# Side-chain changes in a minibinder against a DUF59 protein

The target was a DUF59 domain-containing protein from Candidatus Bathyarchaeota archaeon.

Target sequence: MRWNPSHPVCEETFKTCPLANSSMRRPLMDKDTVMEVLGKVYDPEYPLSVTELKIVEEEDIDISDEGLTVQFKPTTPYCPMGGIIGILIKYALEKKLGIPVKVKVKSGSHVQEEIFNEMLNQEDKYREILKKLEDSGILKSCVSF

Starting binder sequence: QDFHMLIFLWTIDFLKLFLEYRRTGSQRIRQAAYDFLEEGRREATDPEEWRMFRDYFVGMLER

Structure prediction before any mutation:
Amino acid sequence: MRWNPSHPVCEETFKTCPLANSSMRRPLMDKDTVMEVLGKVYDPEYPLSVTELKIVEEEDIDISDEGLTVQFKPTTPYCPMGGIIGILIKYALEKKLGIPVKVKVKSGSHVQEEIFNEMLNQEDKYREILKKLEDSGILKSCVSF
Amino acid sequence: QDFHMLIFLWTIDFLKLFLEYRRTGSQRIRQAAYDFLEEGRREATDPEEWRMFRDYFVGMLER
């Protein structure tokens, strides 16, 4: 019995809404799916995932009609590997979800955020770095799928 | 200017050595990583920026 029995029909009506059962109407992706993929993306310095390190949290994920955007927070504002983390996130999400993903440094979280964002946003730079990560074996070490 | 791109690609080469050292415990690989850091110092165009990166990378090797 609810704490307010004067409105039982109202609550029951909205609880049977098909939108309340999102698992039956699979969206193209949702935040739980994004977080699950990122749970398999590992920091190259520490043996922990980007979600365990809180490099990406649910509020950093934006899903809209425009697409998927993910912000990330390097472990320190001056970590020189901050941009590599962004590349790993973008690669893992695009590979698993099969859609383009925009990845950017959360504003104010790194002294080199503009440099990292440039490398993430320019397709030729992104592909060059990704090729280097693949050839070095780091991609396989940090992305467990 | 591609200086930041070169540092980024260089960082990946260092990281490869670091991860191999971490996996094997090989002192030969650890020394190769130190030697690689010294080689990067000679090619740096900004000595202050290089010193900051070097100190971070040395810390990784000594953990």

All structures and binding outcomes were computed rather than measured, and may be mistaken.

## Step 1. Asp13 and Phe18

With tyrosine in place of the binder's Asp13 and methionine in place of Phe18, both in helix 1, predicted binding fell sharply. Asp13 had formed a salt bridge with target Lys132, while Phe18 had only grazed target Pro44 and Glu45. Neither replacement kept a stable contact. The lost charge pair was the likelier cause, although the changes were not tested separately.

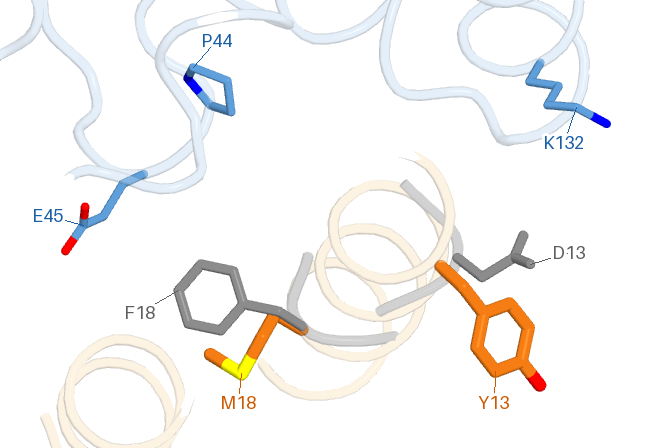
Tyrosine in place of Asp13 and methionine in place of Phe18, with old side chains gray, new ones orange, and target Pro44, Glu45 and Lys132 blue. The close-ups each come from a single predicted structure, whose polar contacts are dashed; some don't hold up in repeat predictions, and the text doesn't count them.

## Step 2. Phe8

Relative to the starting design, alanine in place of Phe8 strengthened the modelled interaction. The ring, on helix 1, had lain against target Gly83, Ile84, Phe116, Met119 and Ile129, whereas alanine reached only Ile129. Lost contacts did not explain a gain, though the ring may have crowded this patch. Ala8 was carried forward.

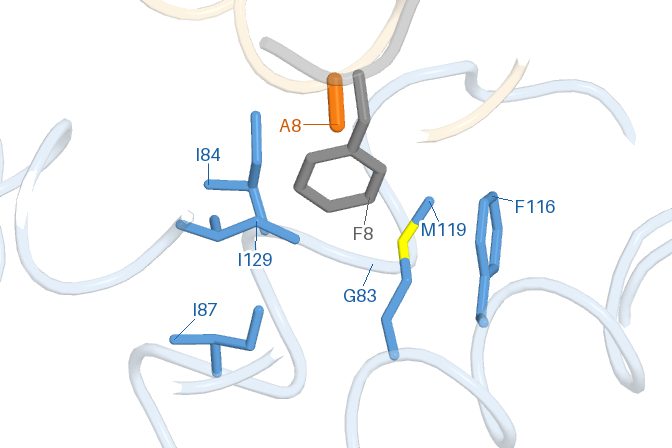
Alanine in place of Phe8, near target Ile84, Phe116, Met119 and Ile129.

## Step 3. Phe18

Tyrosine in place of Phe18 was judged inconsequential for predicted binding. Phenylalanine had rested against target Glu45, and tyrosine formed a hydrogen bond to that residue's backbone. Such a bond may only repay the cost of taking a hydroxyl group away from water. Phe18 stayed.

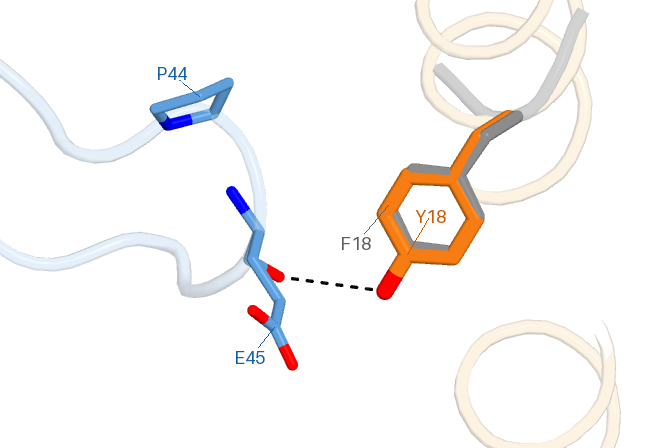
Tyrosine in place of Phe18, beside target Pro44 and Glu45.

## Step 4. Ile12

The variant with tyrosine in place of Ile12 was predicted to bind far less strongly than the best design so far. From helix 1, isoleucine had fitted against target Ile84, Lys132 and Leu133. Tyrosine gave up Ile84, reached target Ser136 and Ile138, and hydrogen-bonded to the Lys132 backbone. New contacts appeared elsewhere, but binder Asp13 lost its salt bridge and binder Thr11 shifted from target Ile84 to Met81. The bulky ring probably pushed its neighbours out of position.

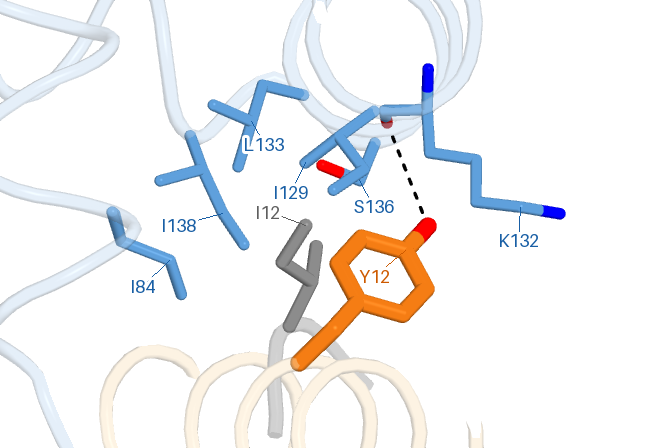
Tyrosine in place of Ile12, among target Ile84, Lys132, Leu133, Ser136 and Ile138.

## Step 5. Leu15

Computed binding was essentially unchanged with valine in place of Leu15. The shorter side chain on helix 1 still met target Met81 and Ile138 but no longer reached Pro44, and binder Glu49 lost a hydrogen bond to target Gln112. Both lost contacts appeared dispensable, but with nothing gained, Leu15 remained.

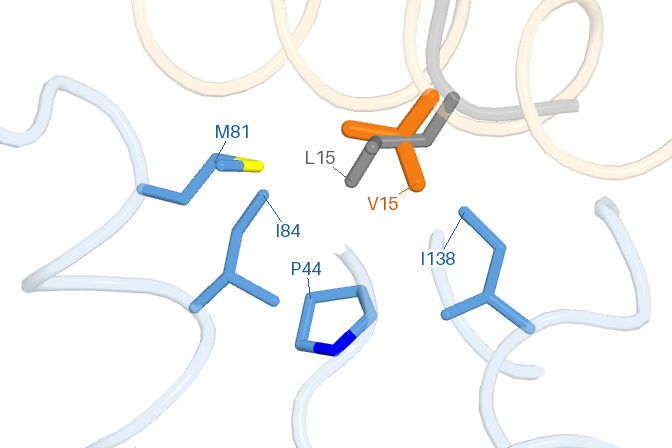
Valine in place of Leu15, near target Pro44, Met81 and Ile138.

## Step 6. Thr11 and Ile12

Against the best design so far, phenylalanine in place of Thr11 and aspartate in place of Ile12 made the predicted interaction much weaker. Both original residues had touched target Ile84. The variant could not be placed reliably on the target, so its contacts were unknown. A charge buried among nonpolar groups, an oversized ring, or both could have been responsible.

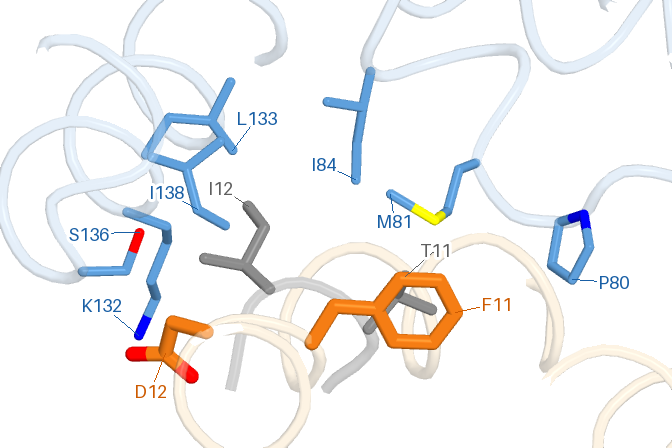
Phenylalanine in place of Thr11 and aspartate in place of Ile12, with target Met81, Ile84, Lys132 and Leu133.

## Step 7. Tyr56

Isoleucine in place of Tyr56, in helix 3, was predicted to be detrimental. Tyrosine had hydrogen-bonded to target Glu45 and lain across Cys79, Pro80 and Met81 in a target loop. Isoleucine retained only Pro80, suggesting that this site rewarded the reach of a ring with a polar tip.

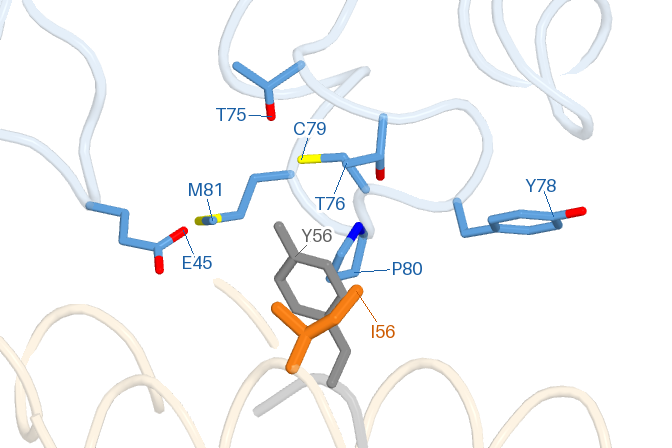
Isoleucine in place of Tyr56, beside target Glu45, Cys79, Pro80 and Met81.

## Step 8. Arg22 and Arg63

With glycine in place of Arg22 and valine in place of Arg63, the variant was expected to bind less strongly than the best design so far. Arg22, in helix 1, had hydrogen-bonded to the backbone of target Glu45 and touched Pro47. The terminal Arg63 had made a salt bridge with target Glu45 and a hydrogen bond to Tyr46. Neither replacement engaged the target, and glycine may also have loosened the helix. This step alone could not apportion the loss.

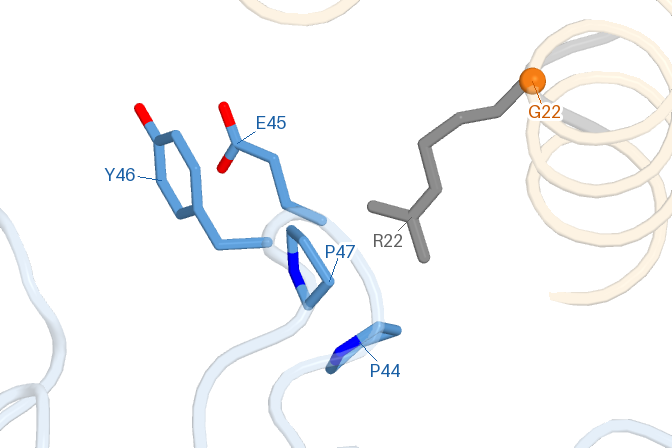
Glycine in place of Arg22, near target Glu45, Tyr46 and Pro47.

## Step 9. Leu19

Predicted binding improved with arginine in place of Leu19. Leucine, on helix 1, had merely brushed target Pro44 and Ile138. Arginine leaned on Ile138 and hydrogen-bonded to target Ser141 and the Pro44 backbone. Its length and hydrogen-bond donors seemed to suit this partly polar site, and it was carried forward.

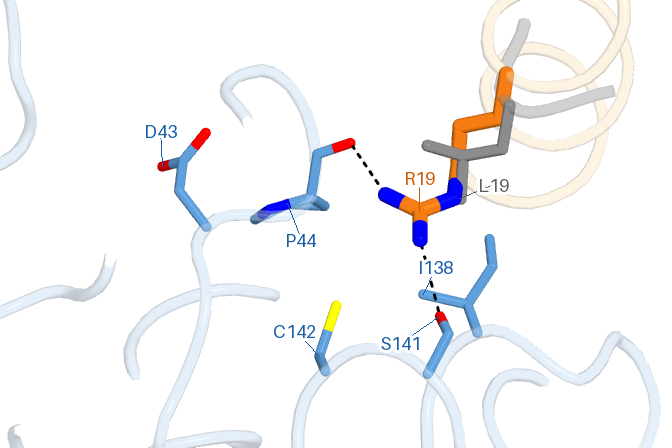
Arginine in place of Leu19, among target Pro44, Ile138 and Ser141.

## Step 10. Leu15 and Phe18

Compared with the best design so far, isoleucine in place of Leu15 and lysine in place of Phe18 greatly weakened the modelled interaction. Isoleucine lost target Pro44, and lysine only skimmed target Glu45. Binder Arg19 also stopped resting on target Ile138, as did binder Tyr56 on Glu45. Since valine had given up Pro44 harmlessly, the contacts did not readily explain so large a loss or single out either change.

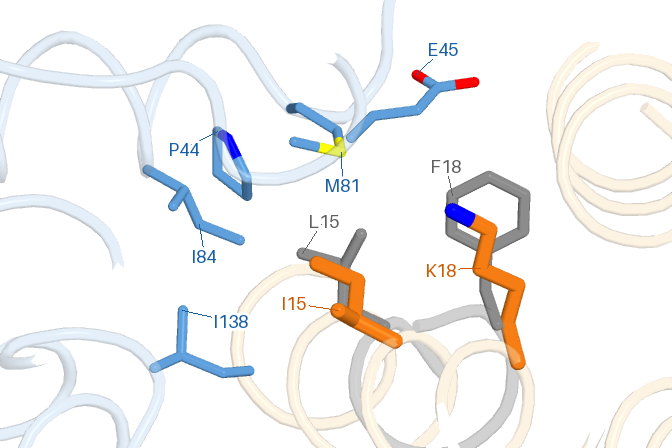
Isoleucine in place of Leu15 and lysine in place of Phe18, near target Pro44, Glu45, Met81 and Ile138.

## Step 11. Ile7 and Gly40

Methionine in place of Ile7 and threonine in place of Gly40 were together computed to be beneficial. Neither original residue had a lasting target contact. Met7, in helix 1, just reached target Gln112, while Thr40, in helix 2, made no contact. Binder Thr11 and Phe57 now met target Met81, although some contacts elsewhere lapsed. A subtle resettling of the helices was plausible, but neither change could be credited alone. Both were kept.

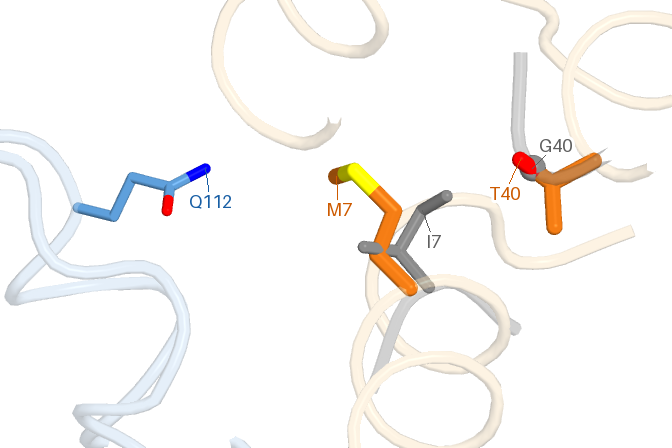
Methionine in place of Ile7 and threonine in place of Gly40, with target Gln112.

## Step 12. Phe18

The variant with asparagine in place of Phe18 was predicted to bind about as strongly as the best design so far. A faint contact with target Glu45 disappeared, as did the hydrogen bond from binder Arg22, while binder Arg19 and Glu49 regained target Ile138 and Gln112, respectively. The ring appeared inessential, though it was retained.

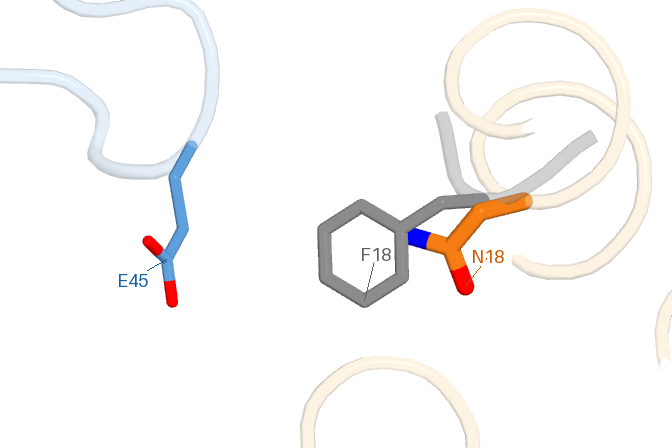
Asparagine in place of Phe18, near target Glu45.

## Step 13. His4

Modelled binding stayed about level with tyrosine in place of His4, early in helix 1. Either ring lay against target Ile115, which apparently did not discriminate between them. Binder Glu49 recovered its hydrogen bond to target Gln112 without evident benefit, and the change was set aside.

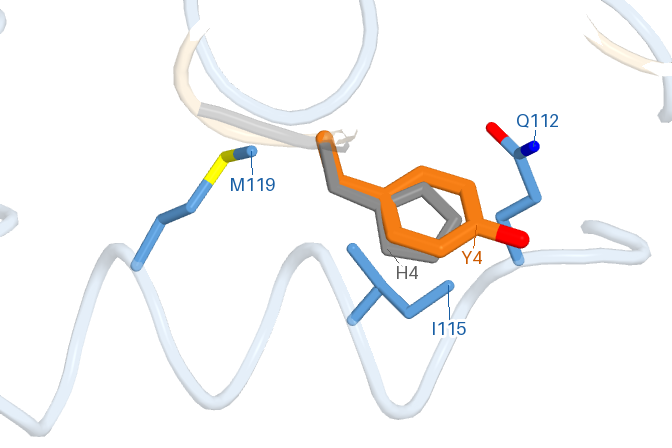
Tyrosine in place of His4, near target Gln112, Ile115 and Met119.

## Step 14. Leu9

Relative to the best design so far, phenylalanine in place of Leu9 made the predicted interaction neither stronger nor weaker. This helix 1 position kept target Ile129 and Lys132 and added Glu128, while binder Ala8 lost a contact with target Met119. Gain and loss may have cancelled, and Leu9 stayed.

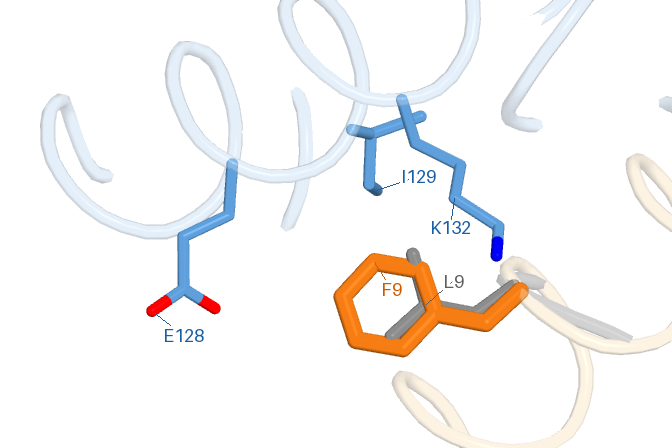
Phenylalanine in place of Leu9, beside target Glu128, Ile129 and Lys132.

## Step 15. Arg19

Restoring leucine in place of Arg19 was inconsequential in the prediction. The hydrogen bonds to target Pro44 and Ser141 gave way to glancing contacts, and binder Tyr56 parted from target Met81. The advantage of arginine in step 9 may therefore have depended on its surroundings, perhaps on the contact with target Ile138 that lapsed in step 11. Arg19 was retained.

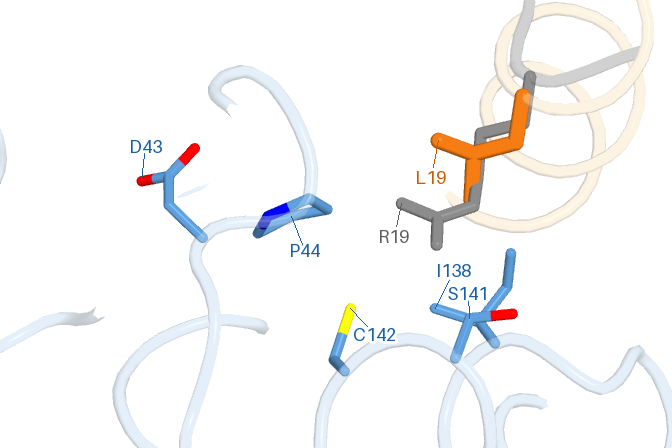
Leucine in place of Arg19, near target Pro44, Ile138 and Ser141.

## Step 16. Arg63

With valine in place of Arg63 as the sole change, the variant was expected to bind about as strongly as the best design so far. The salt bridge to target Glu45 and the hydrogen bond to Tyr46 vanished, but such links may be worth little at a mobile chain end. This pointed to glycine at position 22 as the likelier liability in step 8, although the binder had since changed. Valine was not adopted.

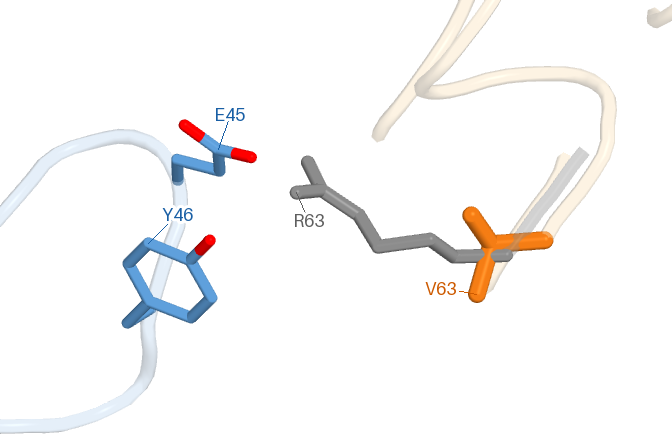
Valine in place of Arg63, near target Glu45 and Tyr46.

## Step 17. Ile12 and Arg19

Predicted binding was about the same with valine in place of Ile12 and leucine in place of Arg19. Valine kept target Lys132 and Leu133 but lost Ile84, and leucine again gave up arginine's hydrogen bonds. Binder Thr11 and Tyr56 both left target Met81. Since leucine alone had been neutral, position 12 seemed to tolerate a smaller aliphatic group. Neither change was kept.

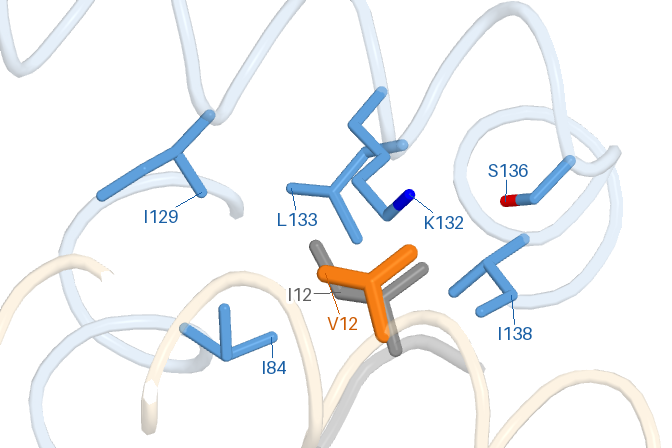
Valine in place of Ile12, among target Ile84, Lys132 and Leu133.

## The resulting design and the target's preferences

The best design overall came from step 11 and was predicted to bind far more strongly than the start. It carried methionine in place of Ile7, alanine in place of Phe8, arginine in place of Leu19 and threonine in place of Gly40.

Final binder sequence: QDFHMLMALWTIDFLKLFREYRRTGSQRIRQAAYDFLEETRREATDPEEWRMFRDYFVGMLER

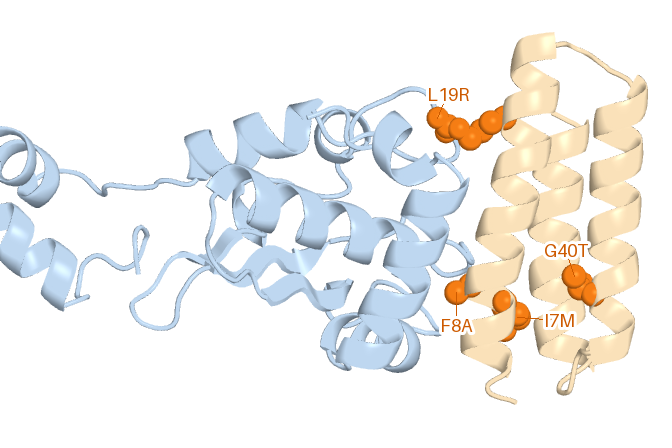
The final complex, with the target pale blue, the binder pale orange and side chains that differ from the start as orange spheres.

Along binder helix 1, the predictions favored modest nonpolar side chains: alanine at position 8 against target Met119 and Ile129, isoleucine or valine at 12 against target Leu133, and leucine or valine at 15 against target Met81 and Ile138. On helix 3, they favored tyrosine at 56, spanning target Glu45 and the loop around Pro80. Paired changes suggested keeping Asp13 opposite target Lys132, Arg22 by the backbone of target Glu45, and Met7 together with Thr40. Arginine at 19 helped in only one setting.

Binder positions 4, 9, 18 and 63 each accepted alternatives. The predictions disfavored an aromatic ring at 8 or 12, isoleucine at 56, and the pairings of Phe11 with Asp12 and Ile15 with Lys18. Overall, they favored side chains that fitted their sites over those that simply touched more of the target.